A nanobody against an archaeal HIT family protein

The target was an archaeal member of the histidine triad (HIT) protein family.

Target sequence: MENCIFCKIIKGEIPAAKVYESDKFLAFLDISPCNKGHTLIIPKEHYVSLNEIPNEDGKEFGELQIKLAKSVMEATNAGGFNLLLNDGKVAGQEVMHAHLHIQPRFNTDEFSYKWTHTKYEEGEIQKFQDKIKEFLQ

Starting nanobody (VHH): QLQLVESGGGLVQAGGSLRLSCTASGSTYWEGWFRQGPGKEREFVASILVSGRSTYYVDSVKGRFTISRDNAKNTLYLQMNSLKSEDTAVYYCAAVARDGGGLKLHWGKGTRVTVSS

Predicted complex (target, then binder):
Amino acid sequence: MENCIFCKIIKGEIPAAKVYESDKFLAFLDISPCNKGHTLIIPKEHYVSLNEIPNEDGKEFGELQIKLAKSVMEATNAGGFNLLLNDGKVAGQEVMHAHLHIQPRFNTDEFSYKWTHTKYEEGEIQKFQDKIKEFLQ
Amino acid sequence: QLQLVESGGGLVQAGGSLRLSCTASGSTYWEGWFRQGPGKEREFVASILVSGRSTYYVDSVKGRFTISRDNAKNTLYLQMNSLKSEDTAVYYCAAVARDGGGLKLHWGKGTRVTVSS
Repeated sequence: MENCIFCKIIKGEIPAAKVYESDKFLAFLDISPCNKGHTLIIPKEHYVSLNEIPNEDGKEFGELQIKLAKSVMEATNAGGFNLLLNDGKVAGQEVMHAHLHIQPRFNTDEFSYKWTHTKYEEGEIQKFQDKIKEFLQ
Repeated sequence: QLQLVESGGGLVQAGGSLRLSCTASGSTYWEGWFRQGPGKEREFVASILVSGRSTYYVDSVKGRFTISRDNAKNTLYLQMNSLKSEDTAVYYCAAVARDGGGLKLHWGKGTRVTVSS
């Protein structure tokens, strides 16, 4: 897409520090990292949401996440990592091209990942369980 | 909506110099210059990360062009030295900025640079 920075990177029109490329996926360093070594994995097709990625590509996507997370950890000597995909504006997606963050973490870093907790009413957890299972196909 | 206002294009002799400017109306994260020569596709020239000041150049301009910015004026520059006829193009300012739909690439209208022999 003409206004998508990730599409421009895929086409080679904007340079990026690429670390992996296949027919379906590209991985490269985030230019505004949370910590050095912060890496992005993107589909080459312009999908906005994770839900648009074909199931047949899901195997490579899963394997790539594991492989690259290990590589990033080894290269940065990080104490841990986050895998983060923001899907939709309400979840904080800012570039509307699906992308997964691999964020190396250190004891002294400034990164913060927290959420508030809520509670189920009586019987409510079972209702959500049933609904999710219903749509799993 | 982010506005990008370019200036500094013109006619210049080969071997000469020219400085392009681009003023942004708001905050940006990444800024760059592209150019489109006669009968050619638009190509990347140079870019700068706004926060870290890291720069990148296409090989054909390395050592001749310098990208920089003035943070106080929110203005991007391209200093073009040792100009060649093949540098003749419309030069476009581009920037990544947040708008209502997220982070997007924004384009200026372009400024023409003509290098005569």

The site lay mostly on loops, with target I5, K8 and K89 contributed by helices. It mixed hydrophobic side chains (I5, I14, P15, I31, V95, M96) with acidic ones (E2, E13, E94). All structures and binding outcomes here came from computational prediction, not from experiment. Numbering is sequential along each chain, with no antibody scheme, and residues below belong to the nanobody unless marked as the target's. Each mutant was compared with the parent sequence, the best design up to that point.

1. K104T and L105Y changed a lysine that grazed target N3 and a leucine that lay against target N3, I5 and K8, bonding backbone to backbone with N3. The pair was predicted to be very harmful. No reliable pose emerged; tyrosine may have been too bulky there, though neither mutation was tested alone.

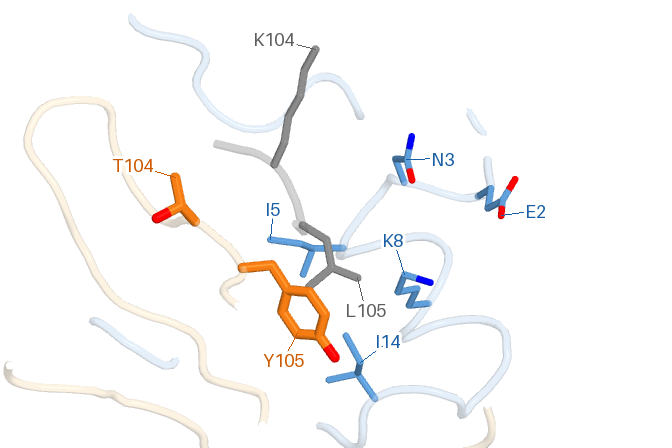
L105Y and K104T near target N3, I5 and K8, with old side chains gray, new ones orange and target residues blue. Here and below, any dashes link polar atoms that lie close in one sampled model; the text goes by what most predictions agree on, which may be fewer bonds.

2. W30K, L49I and K104Y replaced a tryptophan resting on target I14 and I31, a leucine on target I31, and the lysine near target N3. This mutant was predicted to be severely harmful and could not be placed with confidence. Putting a charge against two isoleucines was a plausible cause.

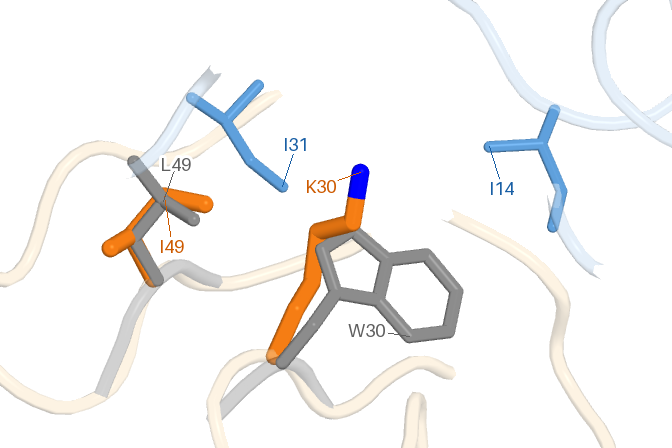
W30K and L49I overlaid on the parent pose beside target I14 and I31.

3. R98N, G100I and G102L altered a salt-bridge partner of target E94, a glycine whose backbone bonded to target K89, and a glycine skimming target E94. Together they were predicted to be harmful. L102 reached target M96, but both polar links disappeared, which probably cost more than the new packing returned.

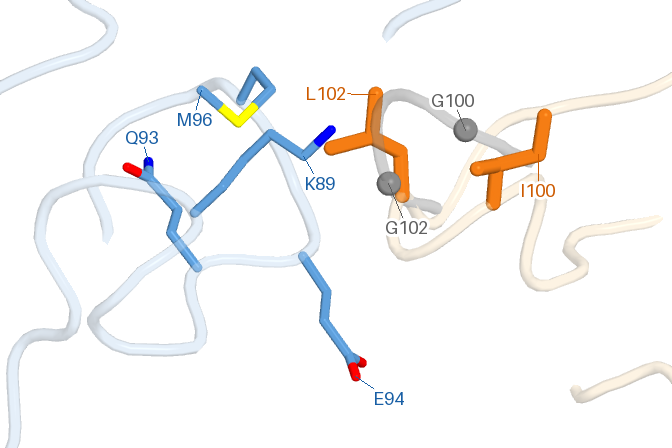
G102L and G100I with target K89, E94 and M96.

4. W30I and Y56I exchanged aromatic rings lying on target I14/I31 and P15 respectively, while G101K changed a glycine loosely near target K89, E94 and M96. Predicted to be helpful, this mutant became the parent sequence. In a shifted pose, I30 covered target I14, P15 and I31, I56 covered target G12, I14 and P15, and Y29 engaged target I31 and S32. F34, F44 and L49 lost their earlier packing, and K101 only brushed target E94. The smaller side chains may have let the nanobody settle differently.

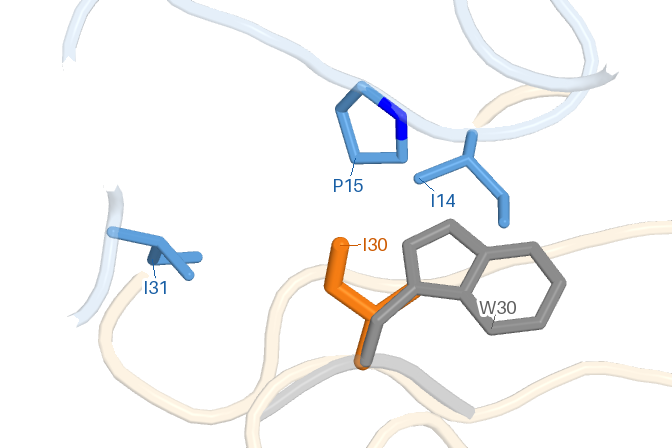
W30I near target I14, P15 and I31, with the old binder overlaid on the new pose.

5. Y29W, S54M and R98N replaced two residues now hydrogen-bonded to target S32, Y29 and R98, and a serine at the edge of target P15. The combination was predicted to be very harmful. It gave no dependable pose, perhaps because both partners of target S32 changed at once.

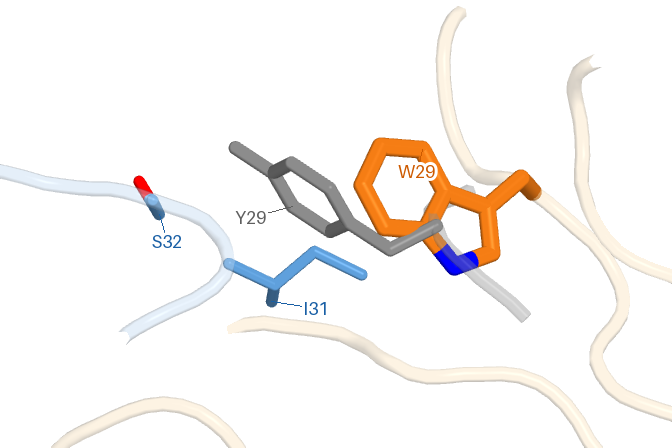
Y29W overlaid on the parent pose beside target I31 and S32.

6. G102S and L103Y changed a glycine whose backbone bonded to target E94 and a leucine lightly touching target I5, I31 and V95. They were predicted to be harmful. S102 added a hydrogen bond to target E94 and Y103 bonded to target D30 and S32, while R98 lost target S32. The new bonds may not have repaid the cost of stripping water from polar groups.

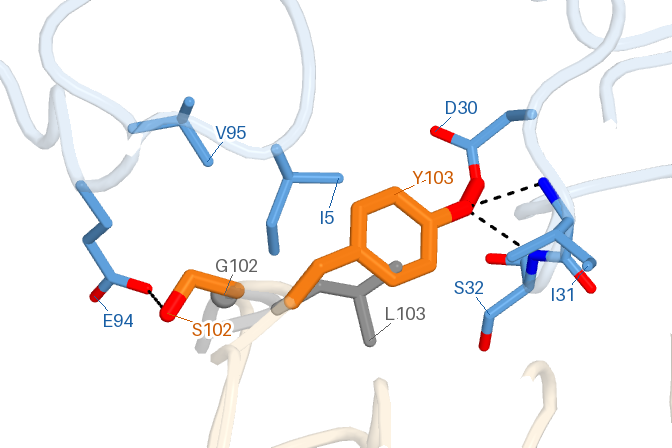
L103Y and G102S with target D30, I31, S32 and E94.

7. Y29A, I30Y and D99L affected the tyrosine on target I31 and S32, the isoleucine on target I14, P15 and I31, and an aspartate just reaching target E94. The set was predicted to be strongly harmful, leaving the pose uncertain. Lost packing at 29 or renewed bulk at 30 could have been responsible.

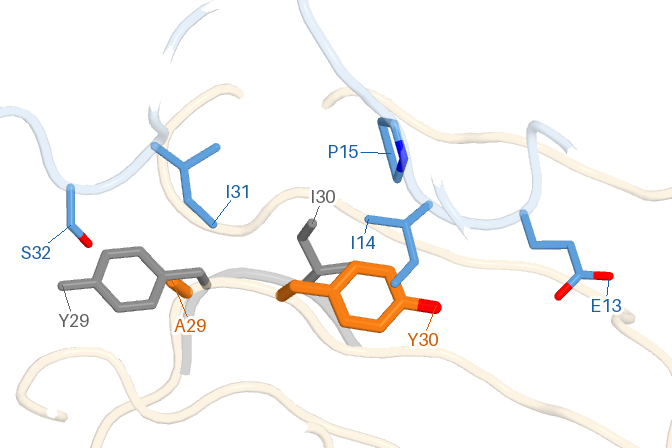
I30Y and Y29A with target I14, P15, I31 and S32.

8. K101G removed a lysine grazing target E94, and L105M replaced the leucine against target N3 and K8. These mutations were predicted to be harmless but brought no clear gain, so the parent sequence stayed. M105 lay on target I5 and K8, and target E94 traded its bond with G102 for a salt bridge with R98. Methionine seemed a fair hydrophobic substitute.

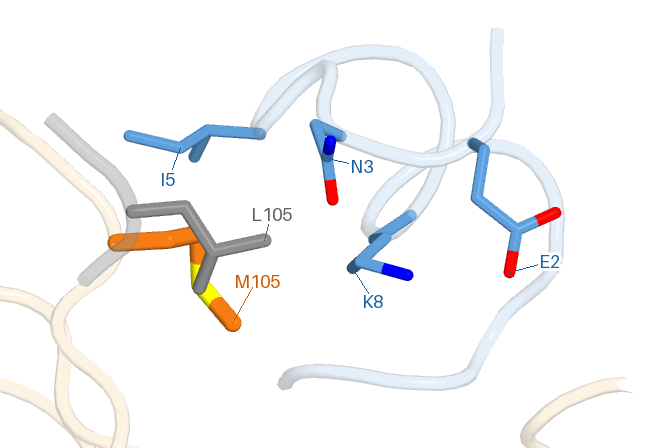
L105M with target N3, I5 and K8.

9. S47A, L49I and L103N changed a serine bonded to the backbone of target E13 and two leucines in light contact, L49 with target P15 and I31, and L103 with target I5, I31 and V95. The mutant was predicted to be very harmful. No trustworthy pose remained; losing the hydroxyl or placing an amide among hydrophobic residues might explain that.

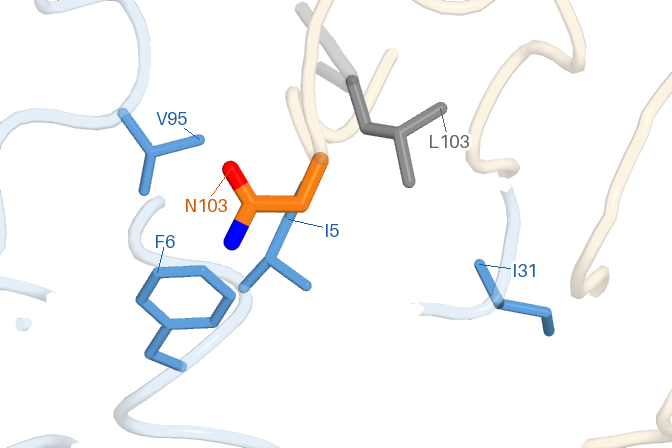
L103N overlaid on the parent pose near target I5, I31 and V95.

10. K101G and K104G removed lysines that scarcely met target E94 and I5, respectively. The pair was predicted to be helpful and was carried forward. R98 formed a salt bridge with target E94 as G102 lost its bond there, and L103 settled onto target I5. Since mutant 8 shared K101G and that bridge without benefit, K104G was the likelier contributor, perhaps by freeing the loop.

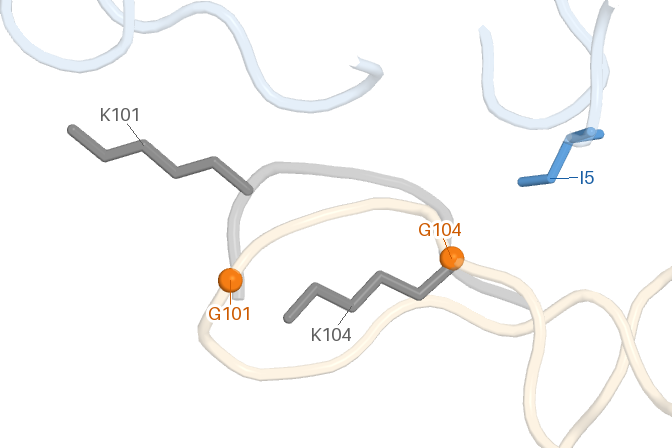
K101G and K104G near target I5, with the old binder overlaid on the new pose.

11. Y29F and S47F removed the hydroxyls from residues bonded to target S32 and the backbone of target E13. This was predicted to be severely harmful, and no convincing complex formed. Phenylalanine at 47 could not donate a hydrogen bond and may also have crowded the target loop.

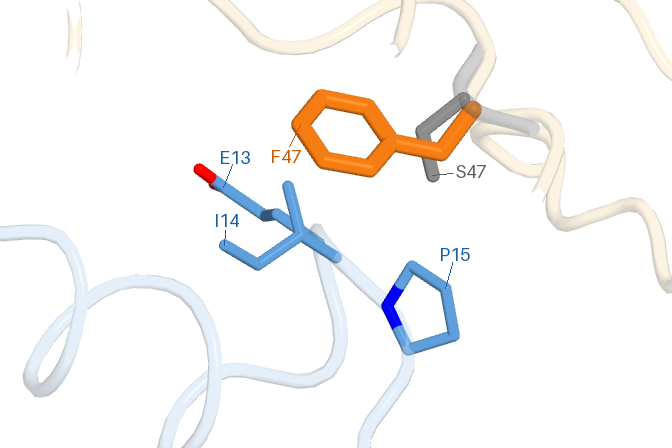
S47F overlaid on the parent pose beside target E13, I14 and P15.

12. G102L and L103I replaced the glycine skimming target E94 and the leucine on target I5. They were predicted to be harmful. Locally the fit looked good: L102 lay across target K89, E94 and M96, while I103 contacted target V95 and paired backbones with target E94. However, Y29 lost its bond to target S32 and I56 left target I14, suggesting that the two sides of the interface competed.

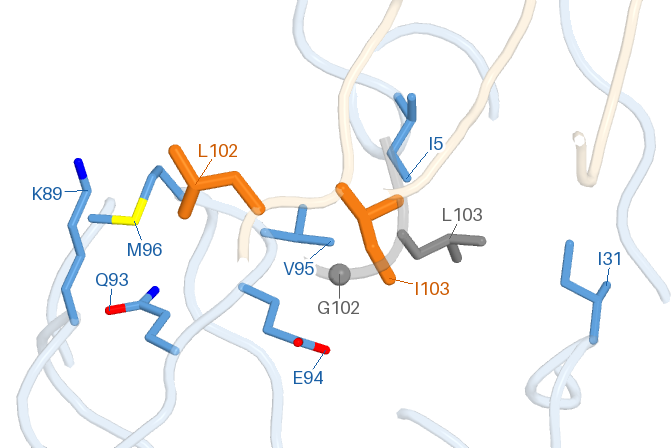
L103I and G102L with target K89, E94, V95 and M96.

13. I30A trimmed the isoleucine on target I14, P15 and I31, alongside the same G102L and L103I near target E94 and I5. This combination was predicted to be helpful and became the parent sequence. L102 and I103 made the same contacts as in mutant 12, S54 gained target P15, Y29 let go of target S32, and A30 only grazed target I14. Since I30A alone separated the two mutants, it made the difference in this background, possibly by giving the nanobody room to seat both sides.

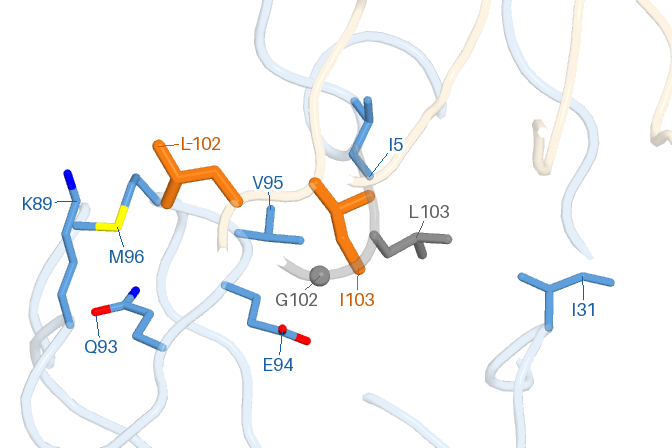
L103I and G102L among target I5, K89, E94, V95 and M96.

14. A30W, S47K and V96K enlarged the alanine near target I14, the serine bonded to target E13, and the valine on target I5. Predicted to be very harmful, they left no credible pose. Crowding and a charge against target I5 were both reasonable suspects.

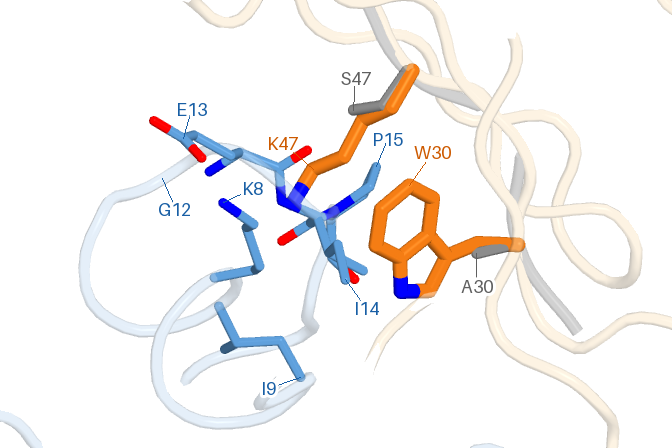
S47K and A30W overlaid on the parent pose near target E13, I14 and P15.

15. Y29L, I56Y and V96I changed a tyrosine now only brushing target I31 and S32, the isoleucine on target G12 and P15, and the valine on target I5. The mutant was predicted to be strongly harmful, with its placement unresolved. Tyrosine at 56 had fitted the starting pose but may have been too large for this one.

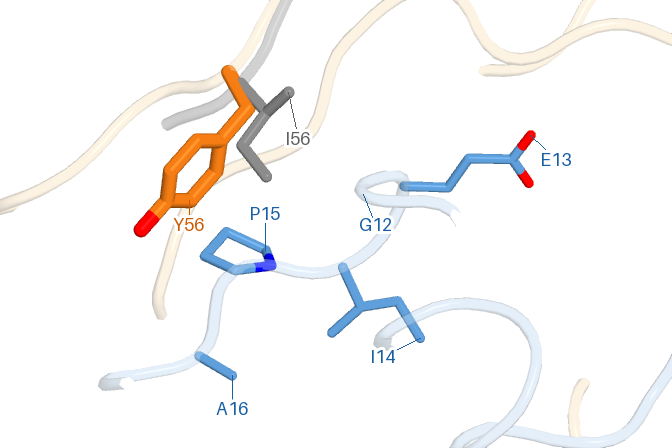
I56Y overlaid on the parent pose beside target G12, I14 and P15.

16. I48V, R98V and I103P replaced a marginal neighbor of target P15 and two residues holding target E94, one by a salt bridge and one through the backbone. They were predicted to be very harmful. V98 and P103 moved onto target I31, V96 met target I14 and W107 met target K8, while S54 and L102 lost target P15 and M96, respectively. Valine has no charge and proline no backbone NH, so losing both links to target E94 was the likely cause.

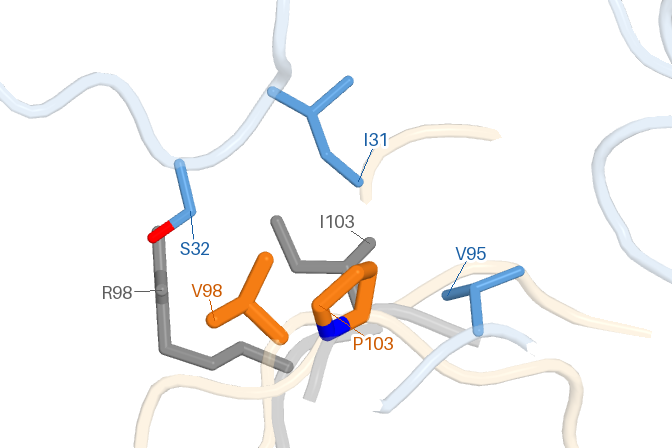
I103P and R98V near target I31, S32 and V95, with the old binder overlaid on the new pose.

The best design was mutant 13, which differed from the start by W30A, Y56I, G102L, L103I and K104G. It was predicted to be far better than the starting nanobody, although confidence in its interface was only moderate.

Final sequence: QLQLVESGGGLVQAGGSLRLSCTASGSTYAEGWFRQGPGKEREFVASILVSGRSTIYVDSVKGRFTISRDNAKNTLYLQMNSLKSEDTAVYYCAAVARDGGLIGLHWGKGTRVTVSS

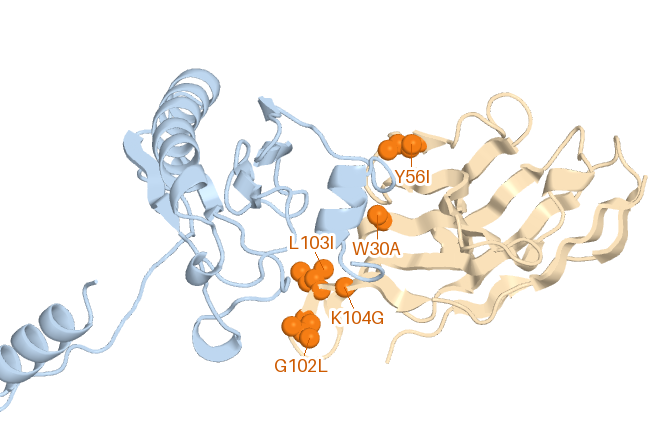
The final complex, with the target pale blue, the nanobody pale orange and side chains that differ from the start as orange spheres.

The predictions favored a loop gripping target E94, with arginine at 98 for the salt bridge and an aliphatic residue at 103 offering a backbone hydrogen bond. Leucine at 102, spanning target K89 and M96, and isoleucine at 103 paid off only alongside a small alanine at 30. Glycines at 101 and 104 suited this loop. Aliphatic side chains covered the rest, with I56 on target G12 and P15, V96 on target I5, and L105 on target N3 and K8, where methionine appeared tolerable. S47 bonded to the backbone of target E13, and the unmutated F34, R42, F44 and W107 also met the target's N-terminal region.

The predictions disfavored mutants that put bulk or charge at 30 or 47, returned an aromatic ring to 56, placed polar residues or proline at 103, or replaced R98. Every mutant lacking Y29 also fared badly, which its slight final contacts did not explain. Because these mutations came in groups, each warning remained an inference.